User: The target is a Streptococcus phage protein: MKNRIIDVFKVVNCLLVITVENPDFEDLRVNQFVKIGDKKYRVRSVPMIHSTPPQSVLNRDTFTIDYTDDEWLDKEAVFTTN
The starting antibody Fv, with its heavy (HC) and light (LC) chains each numbered sequentially, is: VH: EVQLQESGPSLVKPSQTLSLTCSVTGDSVSRNDWSWIRKFPGNKLEYMGYIDYKGGTYYHPSLKSRISITRDTSKNQHYLQLSSVTTEDTATYYCANRGLEYWGEGTLVTVSA VL: DIVLTQSPATLSVTPGDSVSLSCRASQSVDVLLHWYQQKSHESPRLLIKYLSRLESGIPSRFSGSGSGTDFTLSINSVETEDFGMYFCQQSHGSPLTFGGGTKLEIK

Predicted complex (target, then binder):
Amino acid sequence: MKNRIIDVFKVVNCLLVITVENPDFEDLRVNQFVKIGDKKYRVRSVPMIHSTPPQSVLNRDTFTIDYTDDEWLDKEAVFTTN
Amino acid sequence: EVQLQESGPSLVKPSQTLSLTCSVTGDSVSRNDWSWIRKFPGNKLEYMGYIDYKGGTYYHPSLKSRISITRDTSKNQHYLQLSSVTTEDTATYYCANRGLEYWGEGTLVTVSA
Amino acid sequence: DIVLTQSPATLSVTPGDSVSLSCRASQSVDVLLHWYQQKSHESPRLLIKYLSRLESGIPSRFSGSGSGTDFTLSINSVETEDFGMYFCQQSHGSPLTFGGGTKLEIK
């Protein structure tokens, strides 16, 4: 699965910090769109660092979206730019 | 457990190239991203750059013309080279992962004539 | 570059006191603000990522708050092991930058 969400940190009423494994994006940009489940979000920020759980064999990338109560762990993130 | 250790000369003359090695145990250099950070006298920290798991690099803009971060996955090491040093490059140099969760012990490098 | 200004430069306290350390950014860093501790002769130690996420093994007496440009590291009931330097660091803008530090010392 490309861009599998392996970590979600919630800053309540502000944003989600989302980390994916198996990233297929090289040049993710602020305001690019991402589809998760049946919903579409705007990438709010792309931090220069990420959390690194010890078990992953692939590298990771991190982005943020506006806060939501939805549960996105283990879902695929699909970036929807042309 | 992940451990990182810097090694290299503690004294470098102006105009020479500073070369440091970071040896990694408990993790694979080929599967993670790795950073270099330095701390100047007076407690100023500067993030120097990283090498990612694909071998791509990011460098601090002020260092971009003189810095090189490389790796040797067979030795499980990554390296810092900083050319044309001046006394202003005197600092304690740390290696770390890109997440800045694991840091080496640091090594003081003095640049002096 | 985004400048992070930490205050006070030195904070002298008695063990058991509760303290707050300030970090102010020259422009918004959203909540992409992180905190490190560095004791004498040791390497920096990550305490908190992304404003408020406590790293594994960090005592719950540490907490982070703020947003945008104004951030606070709080230590509830300082213990003797807490004395040392504290640095904030932002990952929102390139280049990644650190604050100048606050020294927490025994009164």
């Amino acid at each position: 699965m490309k861009n599998r969400i392996i970590d979600v940190f919630k800053v309540v009423n502000c944003l989600l910090v989302i980390t994916v494994e198996n990233p297929d994006f090289e040049d993710l940009r602020v305001n690019q769109f991402v589809k998760i489940g049946d919903k579409k979000y705007r990438v709010r920020s792309v931090p220069m660092i990420h959390s690194t759980p010890p078990q992953s064999v692939l590298n990771r990338d991190t982005f943020t979206i506006d806060y939501t109560d939805d549960e996105w762990l283990d879902k695929e993130a699909v970036f929807t730019t042309n | 457990e992940v451990q990182l250790q810097e090694s290299g000369p503690s004294l470098v003359k102006p105009s020479q190239t500073l070369s440091l090695t970071c040896s990694v145990t408990g993790d694979s250099v080929s599967r993670n991203d790795w950073s270099w950070i330095r701390k100047f006298p007076g407690n100023k920290l500067e993030y120097m750059g990283y090498i990612d798991y694909k071998g791509g690099t990011y460098y601090h803009p002020s260092l971009k013309s003189r810095i090189s971060i490389t790796r040797d996955t067979s030795k499980n090491q990554h390296y810092l080279q900083l050319s044309s040093v001046t006394t202003e490059d005197t600092a304690t140099y740390y290696c770390a992962n890109r997440g800045l969760e694991y840091w080496g012990e640091g090594t003081l490098v003095t640049v002096s004539a | 570059d985004i400048v992070l200004t930490q205050s006070p430069a030195t904070l002298s306290v008695t063990p058991g006191d509760s303290v707050s350390l300030s970090c102010r950014a020259s422009q918004s860093v959203d909540v992409l603000l992180h905190w490190y501790q560095q004791k004498s002769h040791e390497s920096p130690r990550l305490l908190i990522k992304y404003l408020s996420r406590l790293e594994s093994g960090i005592p719950s007496r540490f907490s982070g708050s703020g947003s945008g440009t104004d951030f606070t590291l709080s230590i509830n009931s300082v213990e003797t092991e807490d004395f040392g330097m504290y640095f904030c660091q932002q990952s929102h803008g390139s280049p990644l930058t650190f604050g100048g530090g606050t020294k927490l010392e025994i009164k």

Advisor: All structures and binding effects here are computed predictions, not measurements.

User: What happens with HC Gly99 to Asn and LC Ser91 to Arg?

Advisor: The pair is expected to reduce affinity. Asn99, in HC CDR3, gains a hydrogen bond to the backbone of target His50. Arg91, in LC CDR3, still packs against target Ile49, but the backbone hydrogen bond to target Met48 disappears. A long, charged side chain may suit this hydrophobic spot poorly. The starting design remains the template.

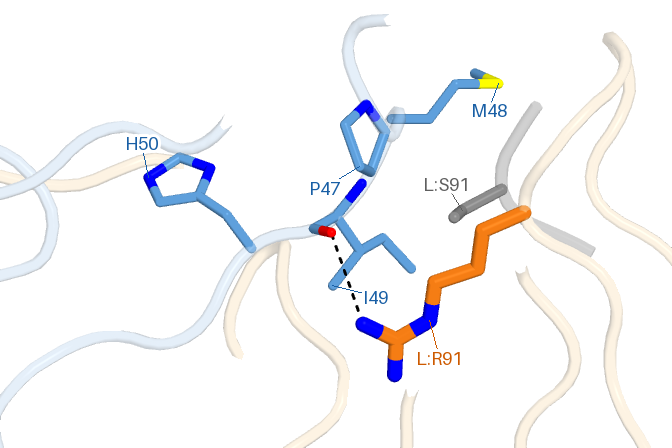
LC Ser91 to Arg near target Met48 and Ile49, with the old side chain gray, the new one orange and the target blue. Dashes in these pictures mark polar contacts in a single prediction; the text counts only contacts that most of the models share.

User: What about LC Ser91 to Val with LC Leu96 to Val?

Advisor: This round is predicted to be advantageous, and both mutations enter the template. Val91 preserves the backbone bond to target Met48 and the packing on Ile49. Val96 still touches Met48, and HC Tyr47 now reaches Ile49. Compact nonpolar side chains plausibly fit these greasy target residues well, though neither mutation can be credited alone.

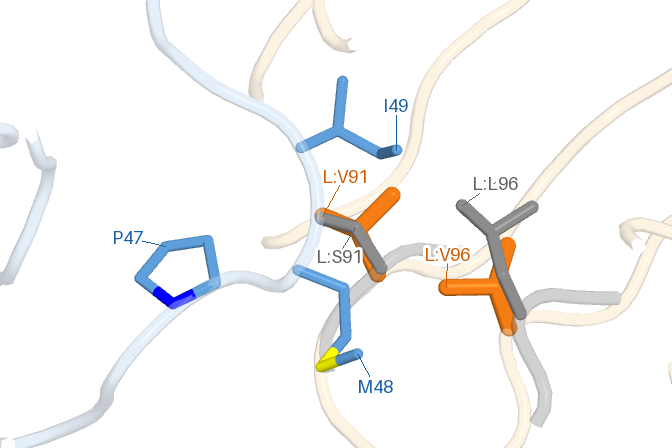
LC Ser91 to Val and Leu96 to Val beside target Pro47, Met48 and Ile49.

User: And LC Asp30 to Glu with LC Leu51 to Tyr?

Advisor: Affinity is expected to fall, so the template stands. Glu30, in CDR1, keeps the salt bridge to target Arg44, and Tyr51, in CDR2, packs on target Val11, which leucine only grazed. However, LC Val31 loses target Cys14 and LC Tyr50 loses target Pro47, suggesting that the larger side chains unsettle their neighbors.

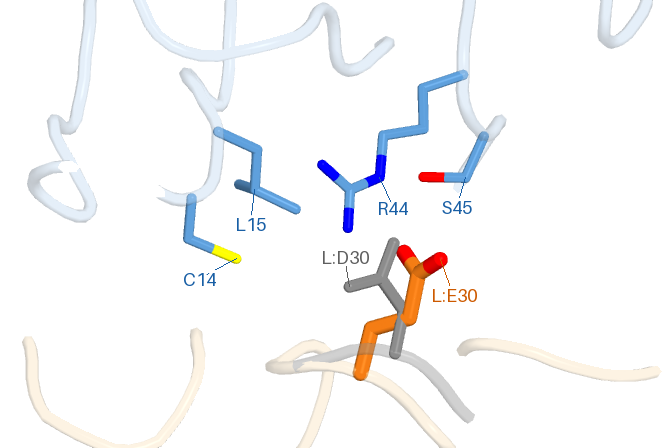
LC Asp30 to Glu near target Leu15 and Arg44.

User: How do HC Tyr53 to Glu and LC Arg53 to Leu fare?

Advisor: They are predicted to be severely damaging and are dropped. In HC CDR2, Glu53 trades packing on target Asn59 for hydrogen bonds to the backbone of Asn59 and Arg60. In LC CDR2, Leu53 packs on target Phe9 and Val11 but cannot make arginine's salt bridge to Asp7 or hydrogen bond to Ser51. Losing the ring, the charge pair or both could be responsible.

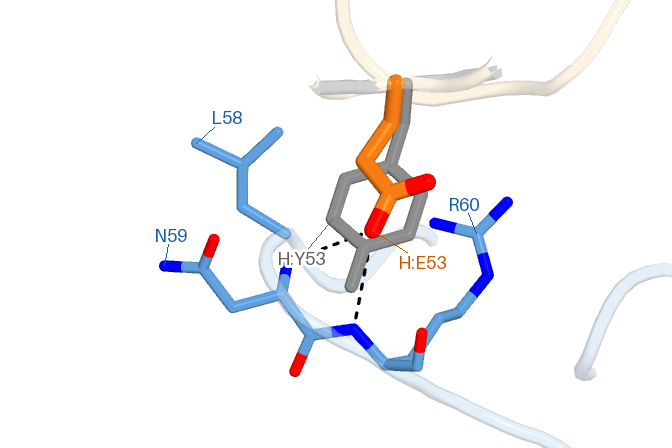
HC Tyr53 to Glu near target Asn59 and Arg60, with the old binder laid onto the new pose.

User: What do HC Leu100 to Lys and LC Asp30 to Leu do?

Advisor: Together they are expected to reduce affinity, and neither is kept. Leu30 packs on target Leu15 at the price of the Arg44 salt bridge. In HC CDR3, Leu100 had no stable contact, and lysine merely brushes target Ile49, probably offering little compensation.

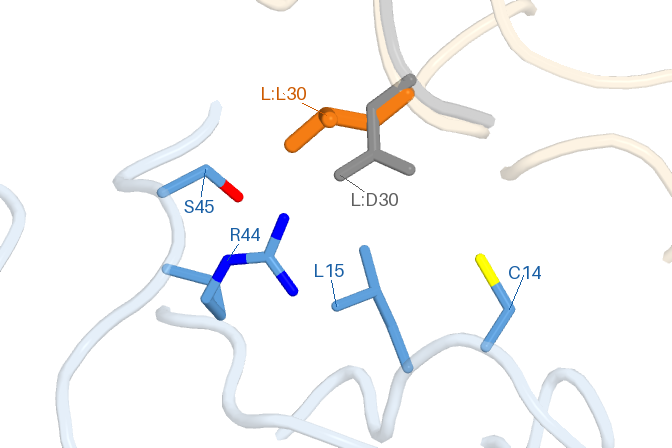
LC Asp30 to Leu near target Leu15 and Arg44.

User: Suppose HC Tyr58 goes to Trp and LC Leu51 to Trp?

Advisor: The prediction is that this is damaging, leaving the template unchanged. Trp58, in HC CDR2, contacts target Met48 as tyrosine did, and Trp51 gains target Val11. As in the round with Tyr51, the LC loses contacts with target Cys14 and Pro47, hinting that a ring at 51 displaces nearby packing.

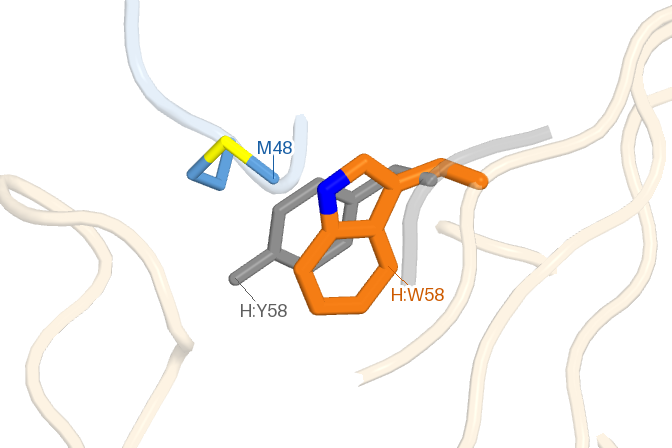
HC Tyr58 to Trp beside target Met48.

User: What follows from LC Asp30 to Lys and LC Ser52 to Asn?

Advisor: Reduced affinity is expected, so both are set aside. Lys30 replaces the salt bridge with a glancing approach to target Leu15 and Arg44, whose positive charge it shares. Position 52 hardly reaches target Phe9 either way, making the charge reversal the likelier cause.

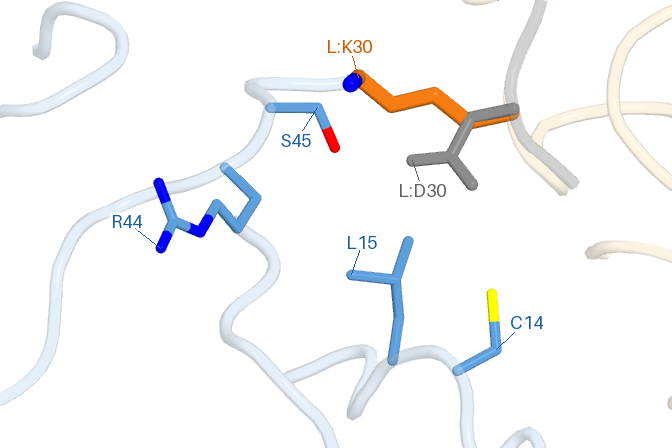
LC Asp30 to Lys near target Leu15 and Arg44.

User: How about HC Asn97 to Ser with HC Arg98 to Gly?

Advisor: These CDR3 mutations are expected to enhance affinity and join the template. Arg98 had hydrogen-bonded to target His50 and the Met48 backbone, whereas glycine only skims Ile49 and His50. Ser97 comes lightly against target Thr52, where asparagine had no lasting contact. The gains appear in HC CDR1: Arg31 engages target Pro54 and Gln55, and Asn32 bonds to Thr52. Removing bulk may let this target loop settle against the HC, despite some lost LC contacts.

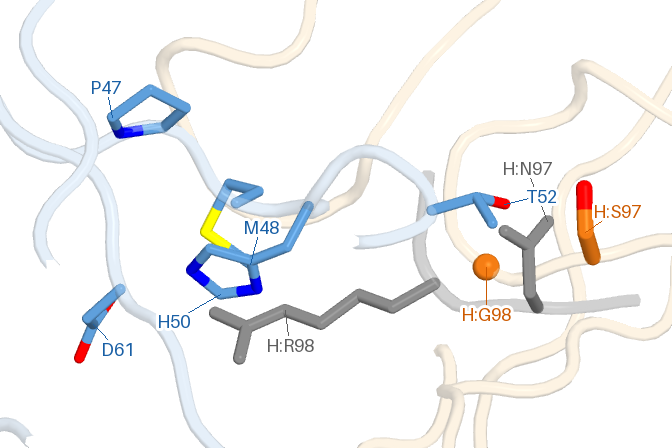
HC Arg98 to Gly and Asn97 to Ser near target Met48, His50 and Thr52.

User: What is the effect of HC Gly99 to Ser and LC Asp30 to Tyr?

Advisor: They are predicted to be damaging and are not carried forward. Ser99 exchanges glycine's backbone bond with target His50 for a bond to the Thr52 backbone, and the recent HC CDR1 gains vanish. Tyr30 lies against target Leu15 and Ser45 but forfeits the Arg44 salt bridge. Either loss could matter.

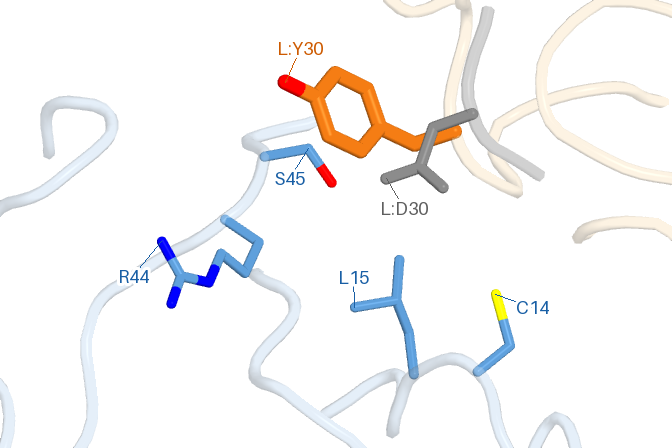
LC Asp30 to Tyr near target Leu15, Arg44 and Ser45.

User: And HC Tyr53 to Gly with HC Gly98 to Ala?

Advisor: Expected affinity drops, and the template holds. Gly53 has no side chain to pack on target Asn59. Ala98 touches target Ile49 and His50 as faintly as glycine, while HC Arg31 and Asn32 lose contacts with the target loop around Pro54. Even a methyl group might disturb that fit, though the missing tyrosine could too.

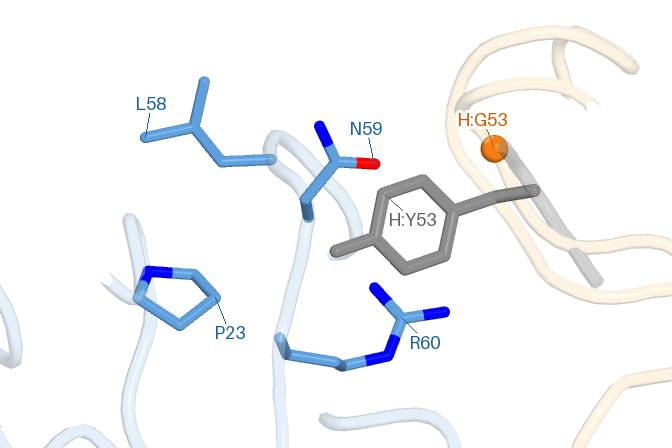
HC Tyr53 to Gly near target Leu58, Asn59 and Arg60.

User: What comes of HC Leu100 to Asn and HC Glu101 to Leu?

Advisor: This pair is expected to reduce affinity and is discarded. In the current template Leu100 packs on target Ile49, which polar asparagine scarcely reaches. Glu101, also in CDR3, hydrogen-bonds to the side chain and backbone of target Thr52, while leucine can only rest against it. New hydrogen bonds elsewhere apparently fail to repay this mismatch in polarity.

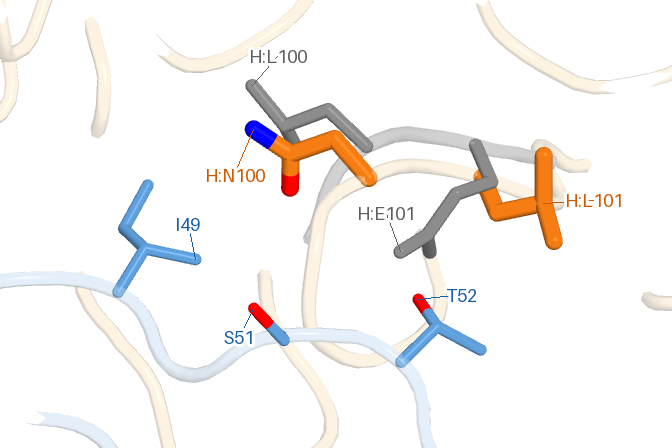
HC Glu101 to Leu and Leu100 to Asn near target Ile49, Ser51 and Thr52.

User: Where do HC Asn32 to Ala and HC Tyr53 to His lead?

Advisor: To a large expected reduction in affinity, so the template stays. Ala32 loses asparagine's hydrogen bonds to target Thr52 and Arg60, and neighboring HC Asp33 loses its salt bridge to Arg60. His53 still packs on target Asn59, so the broken polar network is the more visible explanation, although histidine may contribute.

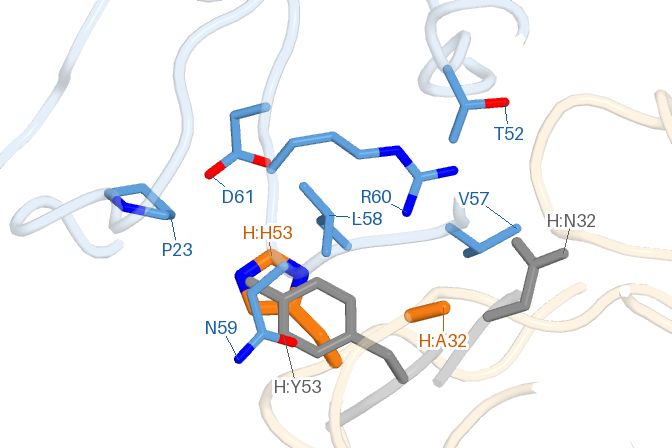
HC Tyr53 to His and Asn32 to Ala near target Thr52, Asn59 and Arg60.

User: What about HC Gly56 to Lys and LC His92 to Phe?

Advisor: The combination is predicted to be advantageous and becomes the template. Lys56 reaches from HC CDR2 to form a salt bridge with target Asp27, where glycine made no contact. HC Asn32 also picks up target Pro53. Phe92, in LC CDR3, is as marginal to target Met48 as histidine was. The new charge pair is a plausible cause, but it is not tested alone.

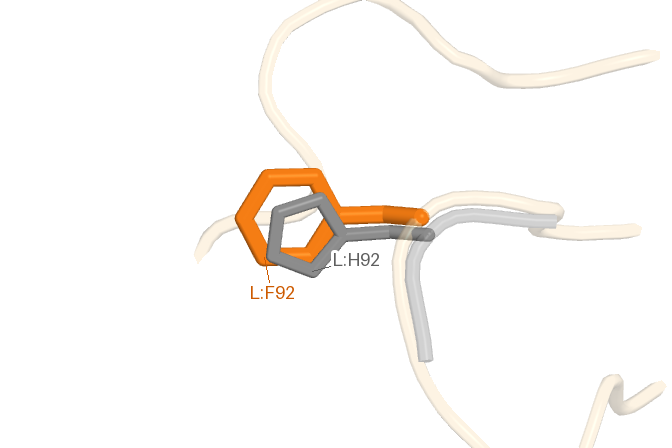
LC His92 to Phe, with no target residue close enough to be drawn.

User: How do HC Arg31 to Ala and HC Gly98 to Met turn out?

Advisor: They are expected to reduce affinity and are left out. Arg31 had hydrogen-bonded to the backbone of target Pro54, Gln55 and Val57, whereas alanine just grazes Leu58. Met98 adds packing on target Ile49 and His50, but HC Leu100 loses Ile49. Filling that space seemingly cannot replace arginine's hold on the loop.

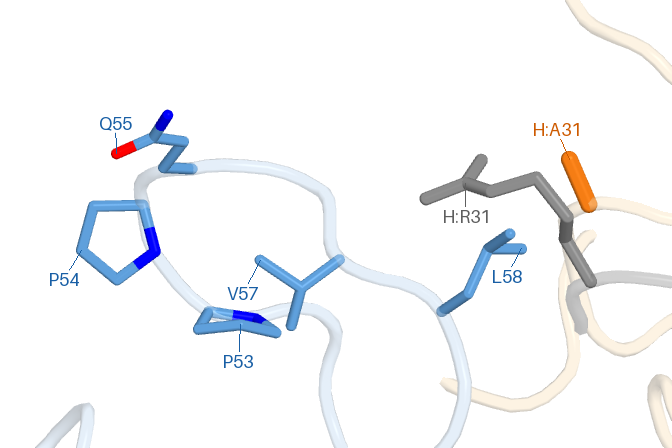
HC Arg31 to Ala near target Pro54, Gln55 and Val57.

User: And HC Tyr53 to Glu with LC Asp30 to Glu?

Advisor: This is predicted to be strongly damaging, and neither is adopted. Glu53 keeps target Asn59 and gains a salt bridge to Arg60, but loses tyrosine's hydrogen bond to Asp61. Glu30 retains target Arg44 and adds Leu15 and Ser45. Some HC contacts with the target loop fade, yet the contacts hardly explain so large a drop. Both rounds with Glu53 fare very poorly, casting suspicion on it.

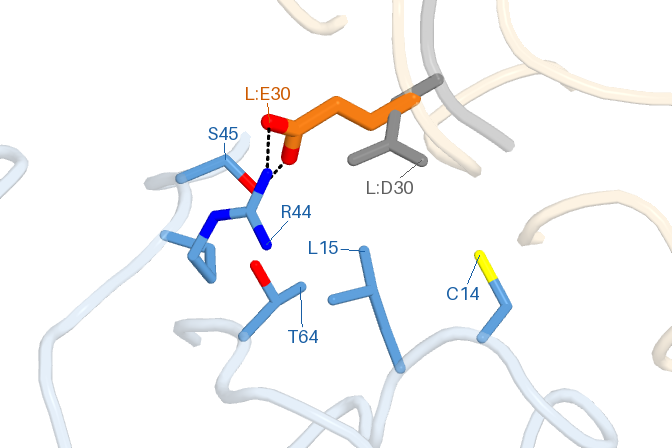
LC Asp30 to Glu near target Leu15, Arg44 and Ser45.

User: Which design is best overall?

Advisor: The template carrying HC Lys56, Ser97 and Gly98 with LC Val91, Phe92 and Val96. It is expected to enhance affinity greatly over the start, and its modelled interface is confident: VH: EVQLQESGPSLVKPSQTLSLTCSVTGDSVSRNDWSWIRKFPGNKLEYMGYIDYKGKTYYHPSLKSRISITRDTSKNQHYLQLSSVTTEDTATYYCASGGLEYWGEGTLVTVSA VL: DIVLTQSPATLSVTPGDSVSLSCRASQSVDVLLHWYQQKSHESPRLLIKYLSRLESGIPSRFSGSGSGTDFTLSINSVETEDFGMYFCQQVFGSPVTFGGGTKLEIK

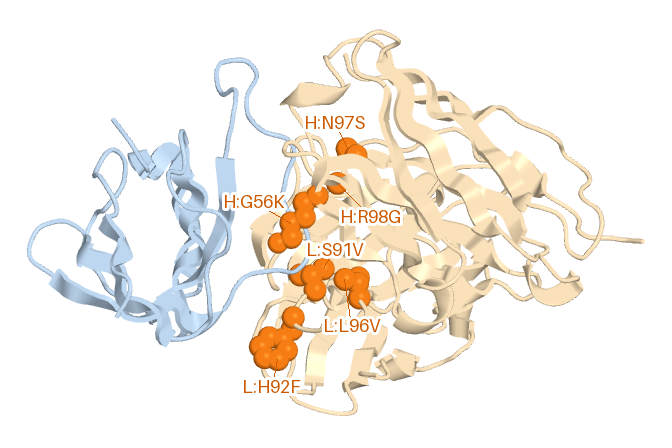
The final complex, with the target pale blue, the binder pale orange and side chains that differ from the start as orange spheres.

User: What does this target want from a binder?

Advisor: The predictions favor nonpolar packing around target Met48 and Ile49, from compact LC Val91 and Val96 along with HC Tyr47, Tyr58 and Leu100. LC Val31 and Tyr50 cover the hydrophobic strand residues, including target Phe9, Val11 and Leu15. The target stretch from His50 to Asp61 calls for polar partners, namely HC Arg31, Asn32, Asp33 and Glu101, with glycines at HC 98 and 99 and tyrosine at HC 53. Complementary charges complete the interface: LC Asp30 with target Arg44, LC Arg53 with target Asp7, and HC Lys56 with target Asp27.

Since the mutations all come in pairs, individual blame is an inference. Still, the predictions argue against replacing LC Asp30, even with glutamate, and against rings at LC 51, arginine at LC 91, glutamate at HC 53, or added bulk at HC 98 and 99. A new contact seldom seems to pay when it costs established ones.